Reading a series of minibinder edits against lgg-2

A leucine on a strand of lgg-2, an autophagy protein of Caenorhabditis elegans, serves this binding site twice over: its side chain offers a nonpolar surface, and its backbone pairs with an extended stretch of a 71-residue minibinder. All structures and binding outcomes here are computed, not measured.

Target: MSGNRGGSYISGIVPSFKERRPFHERQKDVEEIRSQQPNKVPVIIERFDGERSLPLMDRCKFLVPEHITVAELMSIVRRRLQLHPQQAFFLLVNERSMVSNSMSMSNLYSQERDPDGFVYMVYTSQPAFG

Starting binder: MALTSLERKYRAIERRYRAGKISEAELRRATLALLEARDREPVEVILTPKQQAAYERKGGKGKPRKKLKNN

A model of the two together, with the target as the first chain:
């Protein structure tokens, strides 16, 4: 049993989307999506592996208008999760840092897209510091 | 907090593991299957607030659903 147990949750048990689906298949997904919707940003949004307070979403693949900001996307995800106004919610890009909430999705795509063509985000109730 | 369908299913698997009814390997396998089923769902199209309002003015109700070809 690993020492990372935080009570009722076992981190590290389940592979991420990138680990579940081979690179070629993810790249093909993006190519098909962008051919139909060239003005949208393909995004994967998953729950942070160690998260205990926020629920899993019923979807992980999203098409996001390139003109909305990260802050607007955060608001949309909060609403889908039906979070209480007091619940902390943070959206991290590439599991390493918060980006400016005012950044547009088109700028984010330019700066942070994965080689497969998706932008990867995780949500958490606590900011990642380490 | 309202539970999503996926969250309810995950909690059921986790409860079985913590009760000793399934192994860690079975937990991994069942959880993976659950997430792989989610991976097969169609991509969800996000509308801006302006687009949502325009959709509603044209008689749309709730969130618009756009079916895209999925993998």
């Amino acid at each position: 049993m690993s020492g990372n147990r935080g009570g009722s949750y076992i981190s590290g048990i389940v592979p991420s989307f990138k680990e579940r689906r081979p690179f070629h298949e993810r790249q093909k997904d993006v190519e098909e999506i962008r051919s139909q919707q060239p003005n949208k940003v393909p995004v994967i949004i998953e729950r942070f592996d160690g998260e205990r307070s926020l629920p899993l979403m019923d979807r992980c693949k999203f098409l996001v208008p390139e003109h909305i900001t990260v802050a607007e996307l955060m608001s949309i995800v909060r609403r889908r999760l039906q979070l209480h106004p007091q619940q902390a919610f943070f959206l991290l890009v590439n599991e390493r840092s918060m980006v400016s909430n005012s950044m547009s999705m088109s700028n984010l795509y330019s700066q942070e897209r994965d080689p497969d063509g998706f932008v990867y985000m995780v949500y958490t109730s606590q900011p990642a510091f380490g | 907090m309202a539970l999503t369908s996926l969250e309810r299913k995950y909690r059921a698997i986790e409860r079985r593991y913590r009760a000793g009814k399934i192994s860690e390997a079975e937990l991994r396998r069942a959880t993976l299957a659950l997430l792989e089923a989610r991976d097969r769902e169609p991509v969800e199209v996000i509308l801006t607030p302006k687009q949502q309002a325009a959709y509603e003015r044209k008689g749309g109700k709730g969130k618009p659903r756009k079916k895209l070809k999925n993998n």

That leucine is the target's Leu63. Binder residues 43 to 46 run along its strand, while two binder helices cover the target's N-terminal region and the loop around Leu56. Each design modifies the incumbent, the best so far, and its edits carry forward only if it takes over.

The Arg18→Lys + Arg38→Gln + Val43→Ile variant is predicted to bind the target worse. Binder Gln38 replaces a like-charge encounter with target Arg20 by a hydrogen bond, and binder Ile43 reaches target Ile33. Both look helpful, but binder Glu41 loses its backbone hydrogen bond to target Lys61. The contacts single out no culprit.

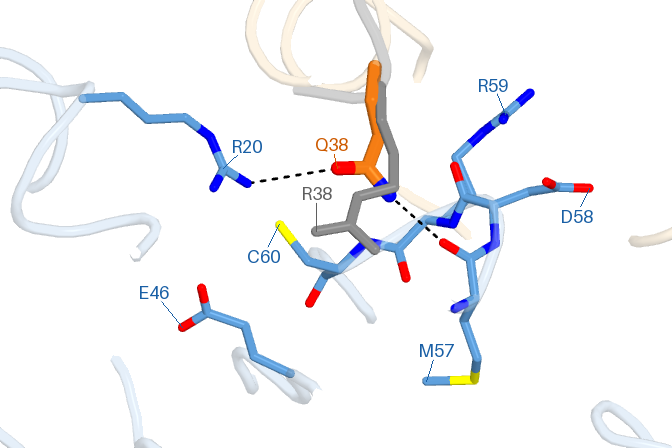
Arg38→Gln near target Arg20, Met57 and Asp58, with the old side chain gray, the new one orange and target residues blue. Each close-up shows one of several predicted models, with close polar atoms joined by dashes; a bond that most other predictions lack is treated as absent in the text.

With Leu6→His + Arg28→Lys + Leu47→Glu, the complex is expected to be less stable. Binder His6 gains a hydrogen bond to target Asp58 but leaves target Leu56, and binder Lys28 lacks arginine's bond to the backbone of target Ile13. Either loss could matter.

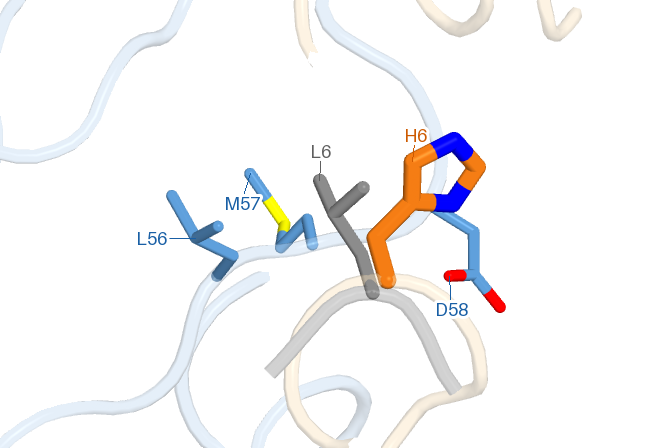
Leu6→His beside target Leu56, Met57 and Asp58.

Under Val43→Ile + Val45→Ile, predicted binding is essentially unaffected. Each side chain grows by one carbon. Binder Ile43 adds target Ile33, while binder Ile45 only grazes target Lys40, where valine rests more firmly. These small changes may cancel.

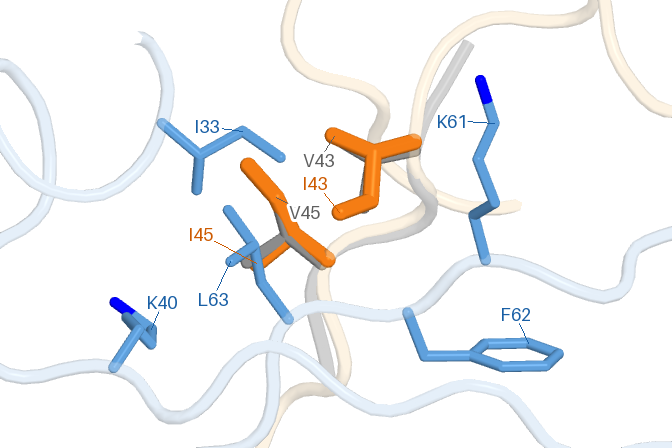
Val43→Ile + Val45→Ile among target Ile33, Lys40 and Leu63.

Carrying Ala2→Tyr + Leu6→Val + Val43→Ile, the modelled complex appears more stable, and this design becomes the incumbent. Binder Tyr2 spans target Leu81 as well as Gln82, binder Val6 preserves leucine's contacts, and binder Ile43 again reaches target Ile33. Since Ile43 has brought no gain in other company, the benefit may lie in the other edits or the combination.

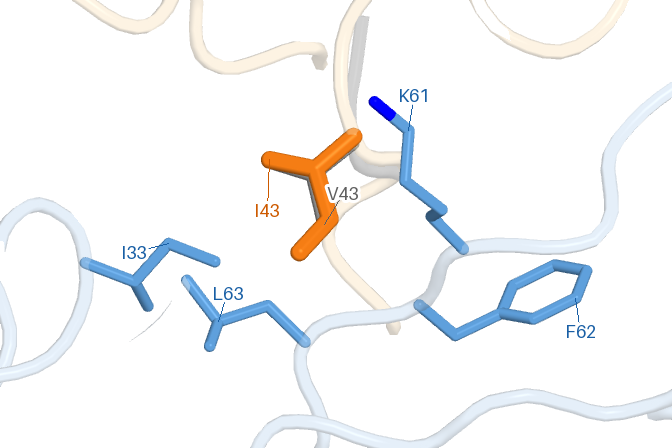
Val43→Ile with target Ile33, Lys61, Phe62 and Leu63.

Set against the incumbent, Leu35→Ile + Ile43→Val + Val45→Ile is judged equivalent in predicted binding and is dropped. Binder residue 35 loses target Pro15, while binder residue 45 picks up target Lys40. Here even valine at binder position 43 touches target Ile33, so that contact does not strictly need isoleucine.

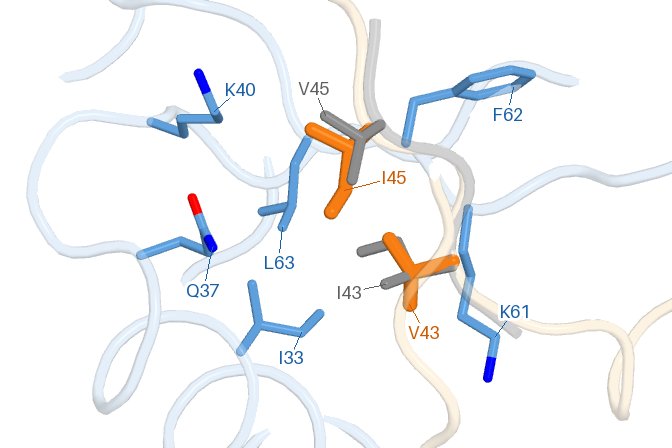
Ile43→Val + Val45→Ile near target Ile33, Lys40 and Leu63.

The Arg38→Thr + Lys63→Pro + Lys66→Tyr variant is predicted to bind slightly better and takes over. Binder Thr38 gives up arginine's hydrogen bond to the backbone of target Met57, but removes a positive charge from beside target Arg20. Binder Tyr66, replacing a lysine with no steady partner, hydrogen-bonds to target Glu32 and lies against Gln36, Gln37 and Leu63. Binder Pro63 hardly meets the target, so charge relief and the new aromatic contacts are the likelier contributors.

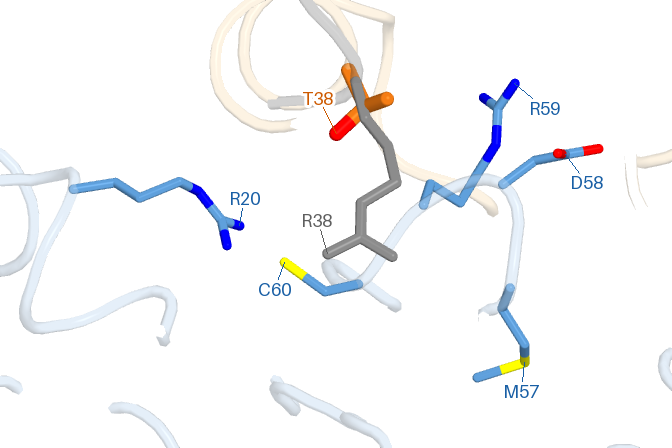
Arg38→Thr with target Arg20, Met57, Asp58 and Arg59.

If the binder acquires Tyr2→Val + Arg65→Glu, the complex is expected to be about as stable as before, so the incumbent stays. Binder Glu65 turns a like-charge pairing with target Arg59 into a salt bridge, while the smaller binder Val2 loses target Leu81. A loss may offset a gain, or neither may count for much.

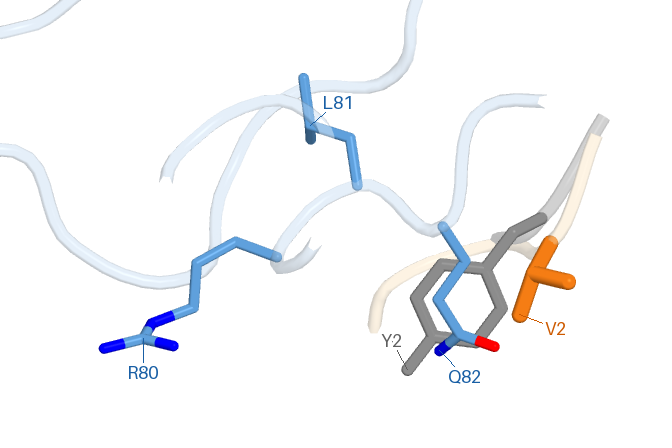
Tyr2→Val beside target Arg80, Leu81 and Gln82.

With Thr4→Ser + Val45→Ile + Gln52→Arg, predicted binding suffers greatly. The binder shifts, and its Ile45 takes up the Leu63 backbone pairing and the target's Phe62, Val64, Pro65 and Ile76, originally the partners of binder Ile46. This suggests a slip of one residue along the strand. Binder Arg52 gains a hydrogen bond to target His67, but binder residues 5 and 6 lose their backbone bonds to target Asp58.

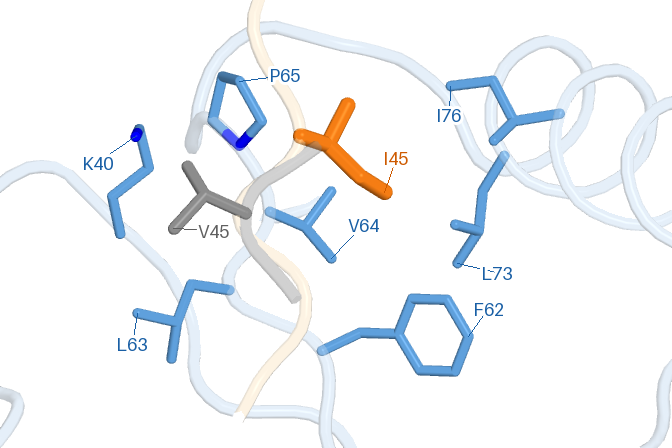
Val45→Ile with target Phe62, Leu63, Val64, Pro65 and Ile76.

Carrying Ser5→Arg + Val45→Ile, the modelled complex appears slightly more stable, and both edits are kept. Binder residue 5 still bonds to target Asp58 through its backbone, and binder residue 45 still leans on target Leu63. The contacts do not explain the gain, though they show that Ile45 need not cause a slip.

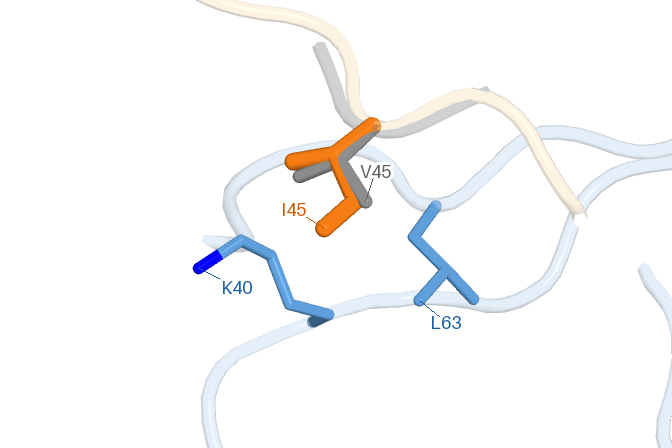
Val45→Ile beside target Lys40 and Leu63.

Compared with the incumbent, Tyr2→His + Thr48→Phe is judged worse in predicted binding. Binder His2 keeps target Gln82, and binder Phe48 settles against target Pro65, His67 and Ile68, where threonine only brushes Ile68. Meanwhile binder Met1 leaves target Leu54 and Pro55. More contact at one spot need not improve the whole interface.

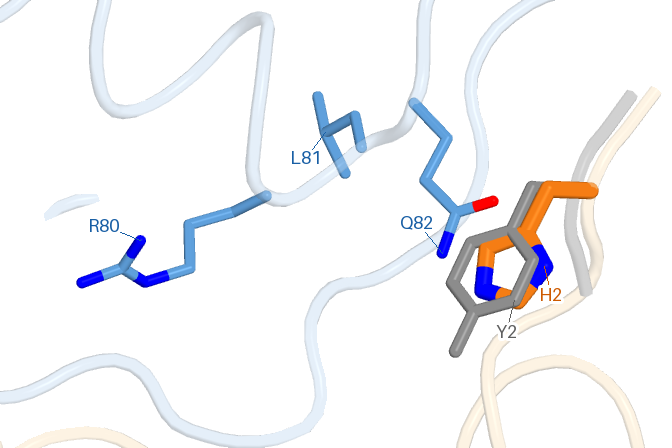
Tyr2→His near target Arg80, Leu81 and Gln82.

The Met1→Trp + Leu35→Glu + Ile43→Gln variant is predicted to bind far worse. Binder Trp1 gains a hydrogen bond to the backbone of target Ser53, and binder Glu35 a salt bridge with target Arg20, but binder Gln43 loses target Phe62. Polar groups now sit beside the target's nonpolar Val14, Ile33 and Leu63, and stripping water from those groups plausibly costs more than the new bonds repay.

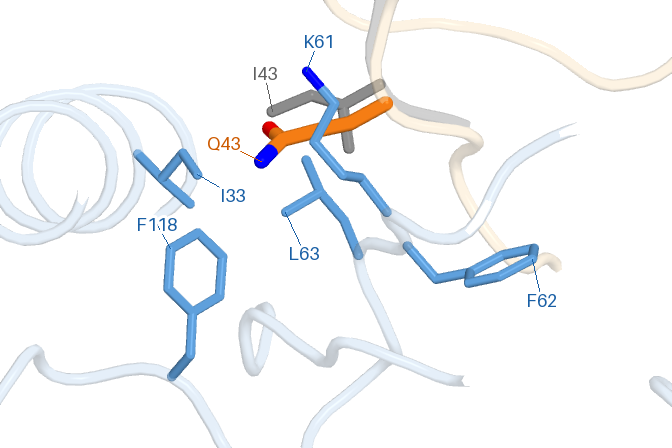
Ile43→Gln among target Ile33, Lys61, Phe62, Leu63 and Phe118.

Given Tyr2→His + Thr4→Ser + Glu36→Lys, the complex is expected to be about as stable, and the incumbent remains. Binder Ser4 keeps threonine's hydrogen bond to the backbone of target Leu56, and binder Lys36 lies against target Arg20. Because His2 and Ser4 are tolerated here, suspicion for their earlier setbacks moves toward binder Phe48 and Arg52, though neither is tested alone.

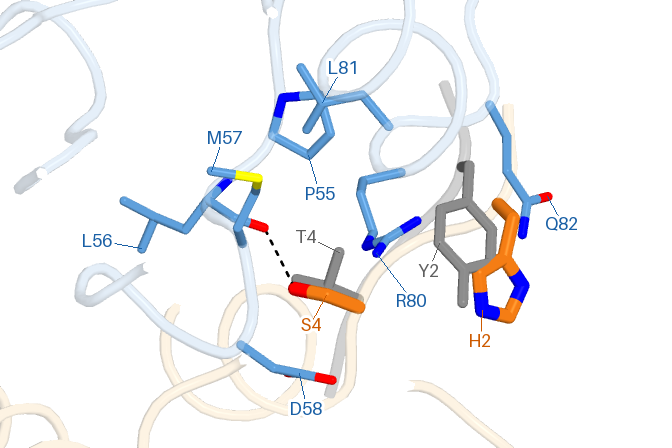
Thr4→Ser + Tyr2→His with target Pro55, Leu56, Met57 and Gln82.

On adding Arg5→Tyr + Lys69→His + Asn70→His, predicted binding hardly changes, and the edits are not kept. Binder residues 5 and 69 retain their backbone hydrogen bonds. Binder His70 gains bonds to target Asp29 and Glu32, but near a chain end, flexibility and competing water may leave these worth little.

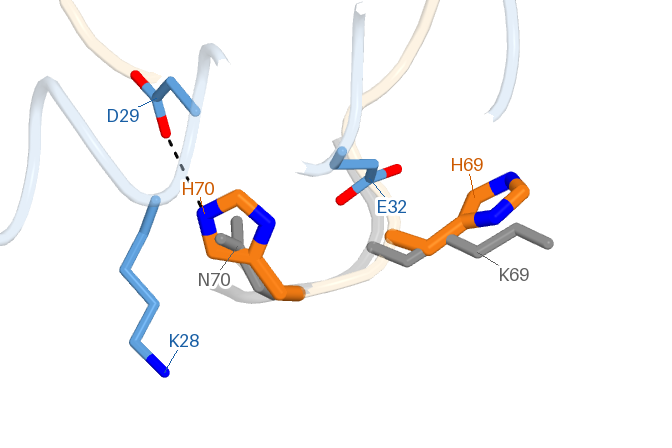
Asn70→His + Lys69→His beside target Lys28, Asp29 and Glu32.

Carrying Val6→Asp + Glu7→Ile + Glu44→Met, the modelled complex appears far less stable. The binder shifts, and its Asp6 has no steady partner, perhaps repelled by target Asp58. Binder Ile7 forfeits the salt bridge to target Arg47, while binder Met44 keeps the backbone pairing but loses the bridges to target Arg59 and Arg80. Poorer charge matching is a likely cause, though the edits cannot be separated.

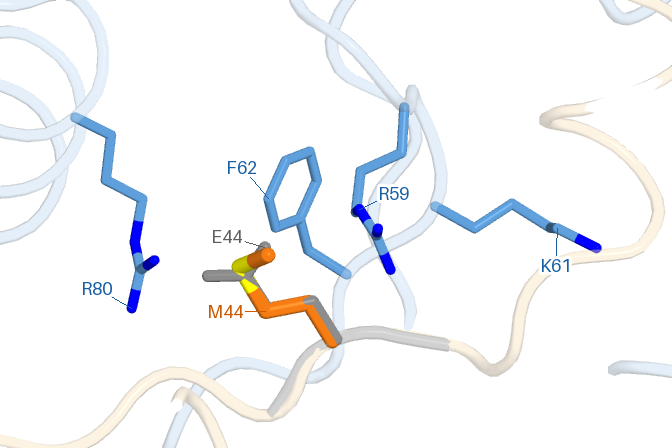
Glu44→Met with target Arg59, Lys61, Phe62 and Arg80.

The best design overall carries Ala2→Tyr + Ser5→Arg + Leu6→Val + Arg38→Thr + Val43→Ile + Val45→Ile + Lys63→Pro + Lys66→Tyr. It is predicted to bind far better than the start, with a confidently modelled interface.

Final binder: MYLTRVERKYRAIERRYRAGKISEAELRRATLALLEATDREPIEIILTPKQQAAYERKGGKGPPRYKLKNN

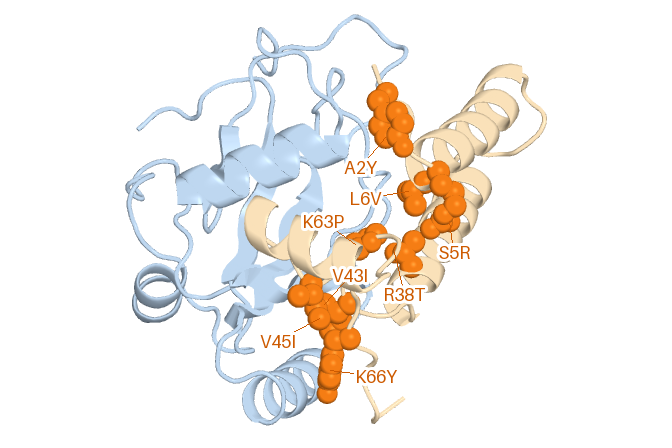
The final complex, with the target pale blue, the binder pale orange and side chains that differ from the start as orange spheres.

The predictions favor a binder whose backbone pairs with target Lys61 and Leu63, with branched nonpolar side chains at binder positions 43, 45 and 46. They also favor nonpolar residues at binder positions 6 and 35, against target Leu56 and Val14, and acidic ones at binder positions 7, 39 and 44, facing the target's arginines. Tyrosines at binder positions 2 and 66 and a small neutral residue at 38 accompany gains. These preferences are inferred from grouped edits or, for binder Asp39 and Ile46, from contacts alone. The changes to avoid appear to be polar side chains at binder positions 6, 35 and 43, loss of the glutamates at 7 and 44, and, more tentatively, bulky replacements at 48 and 52.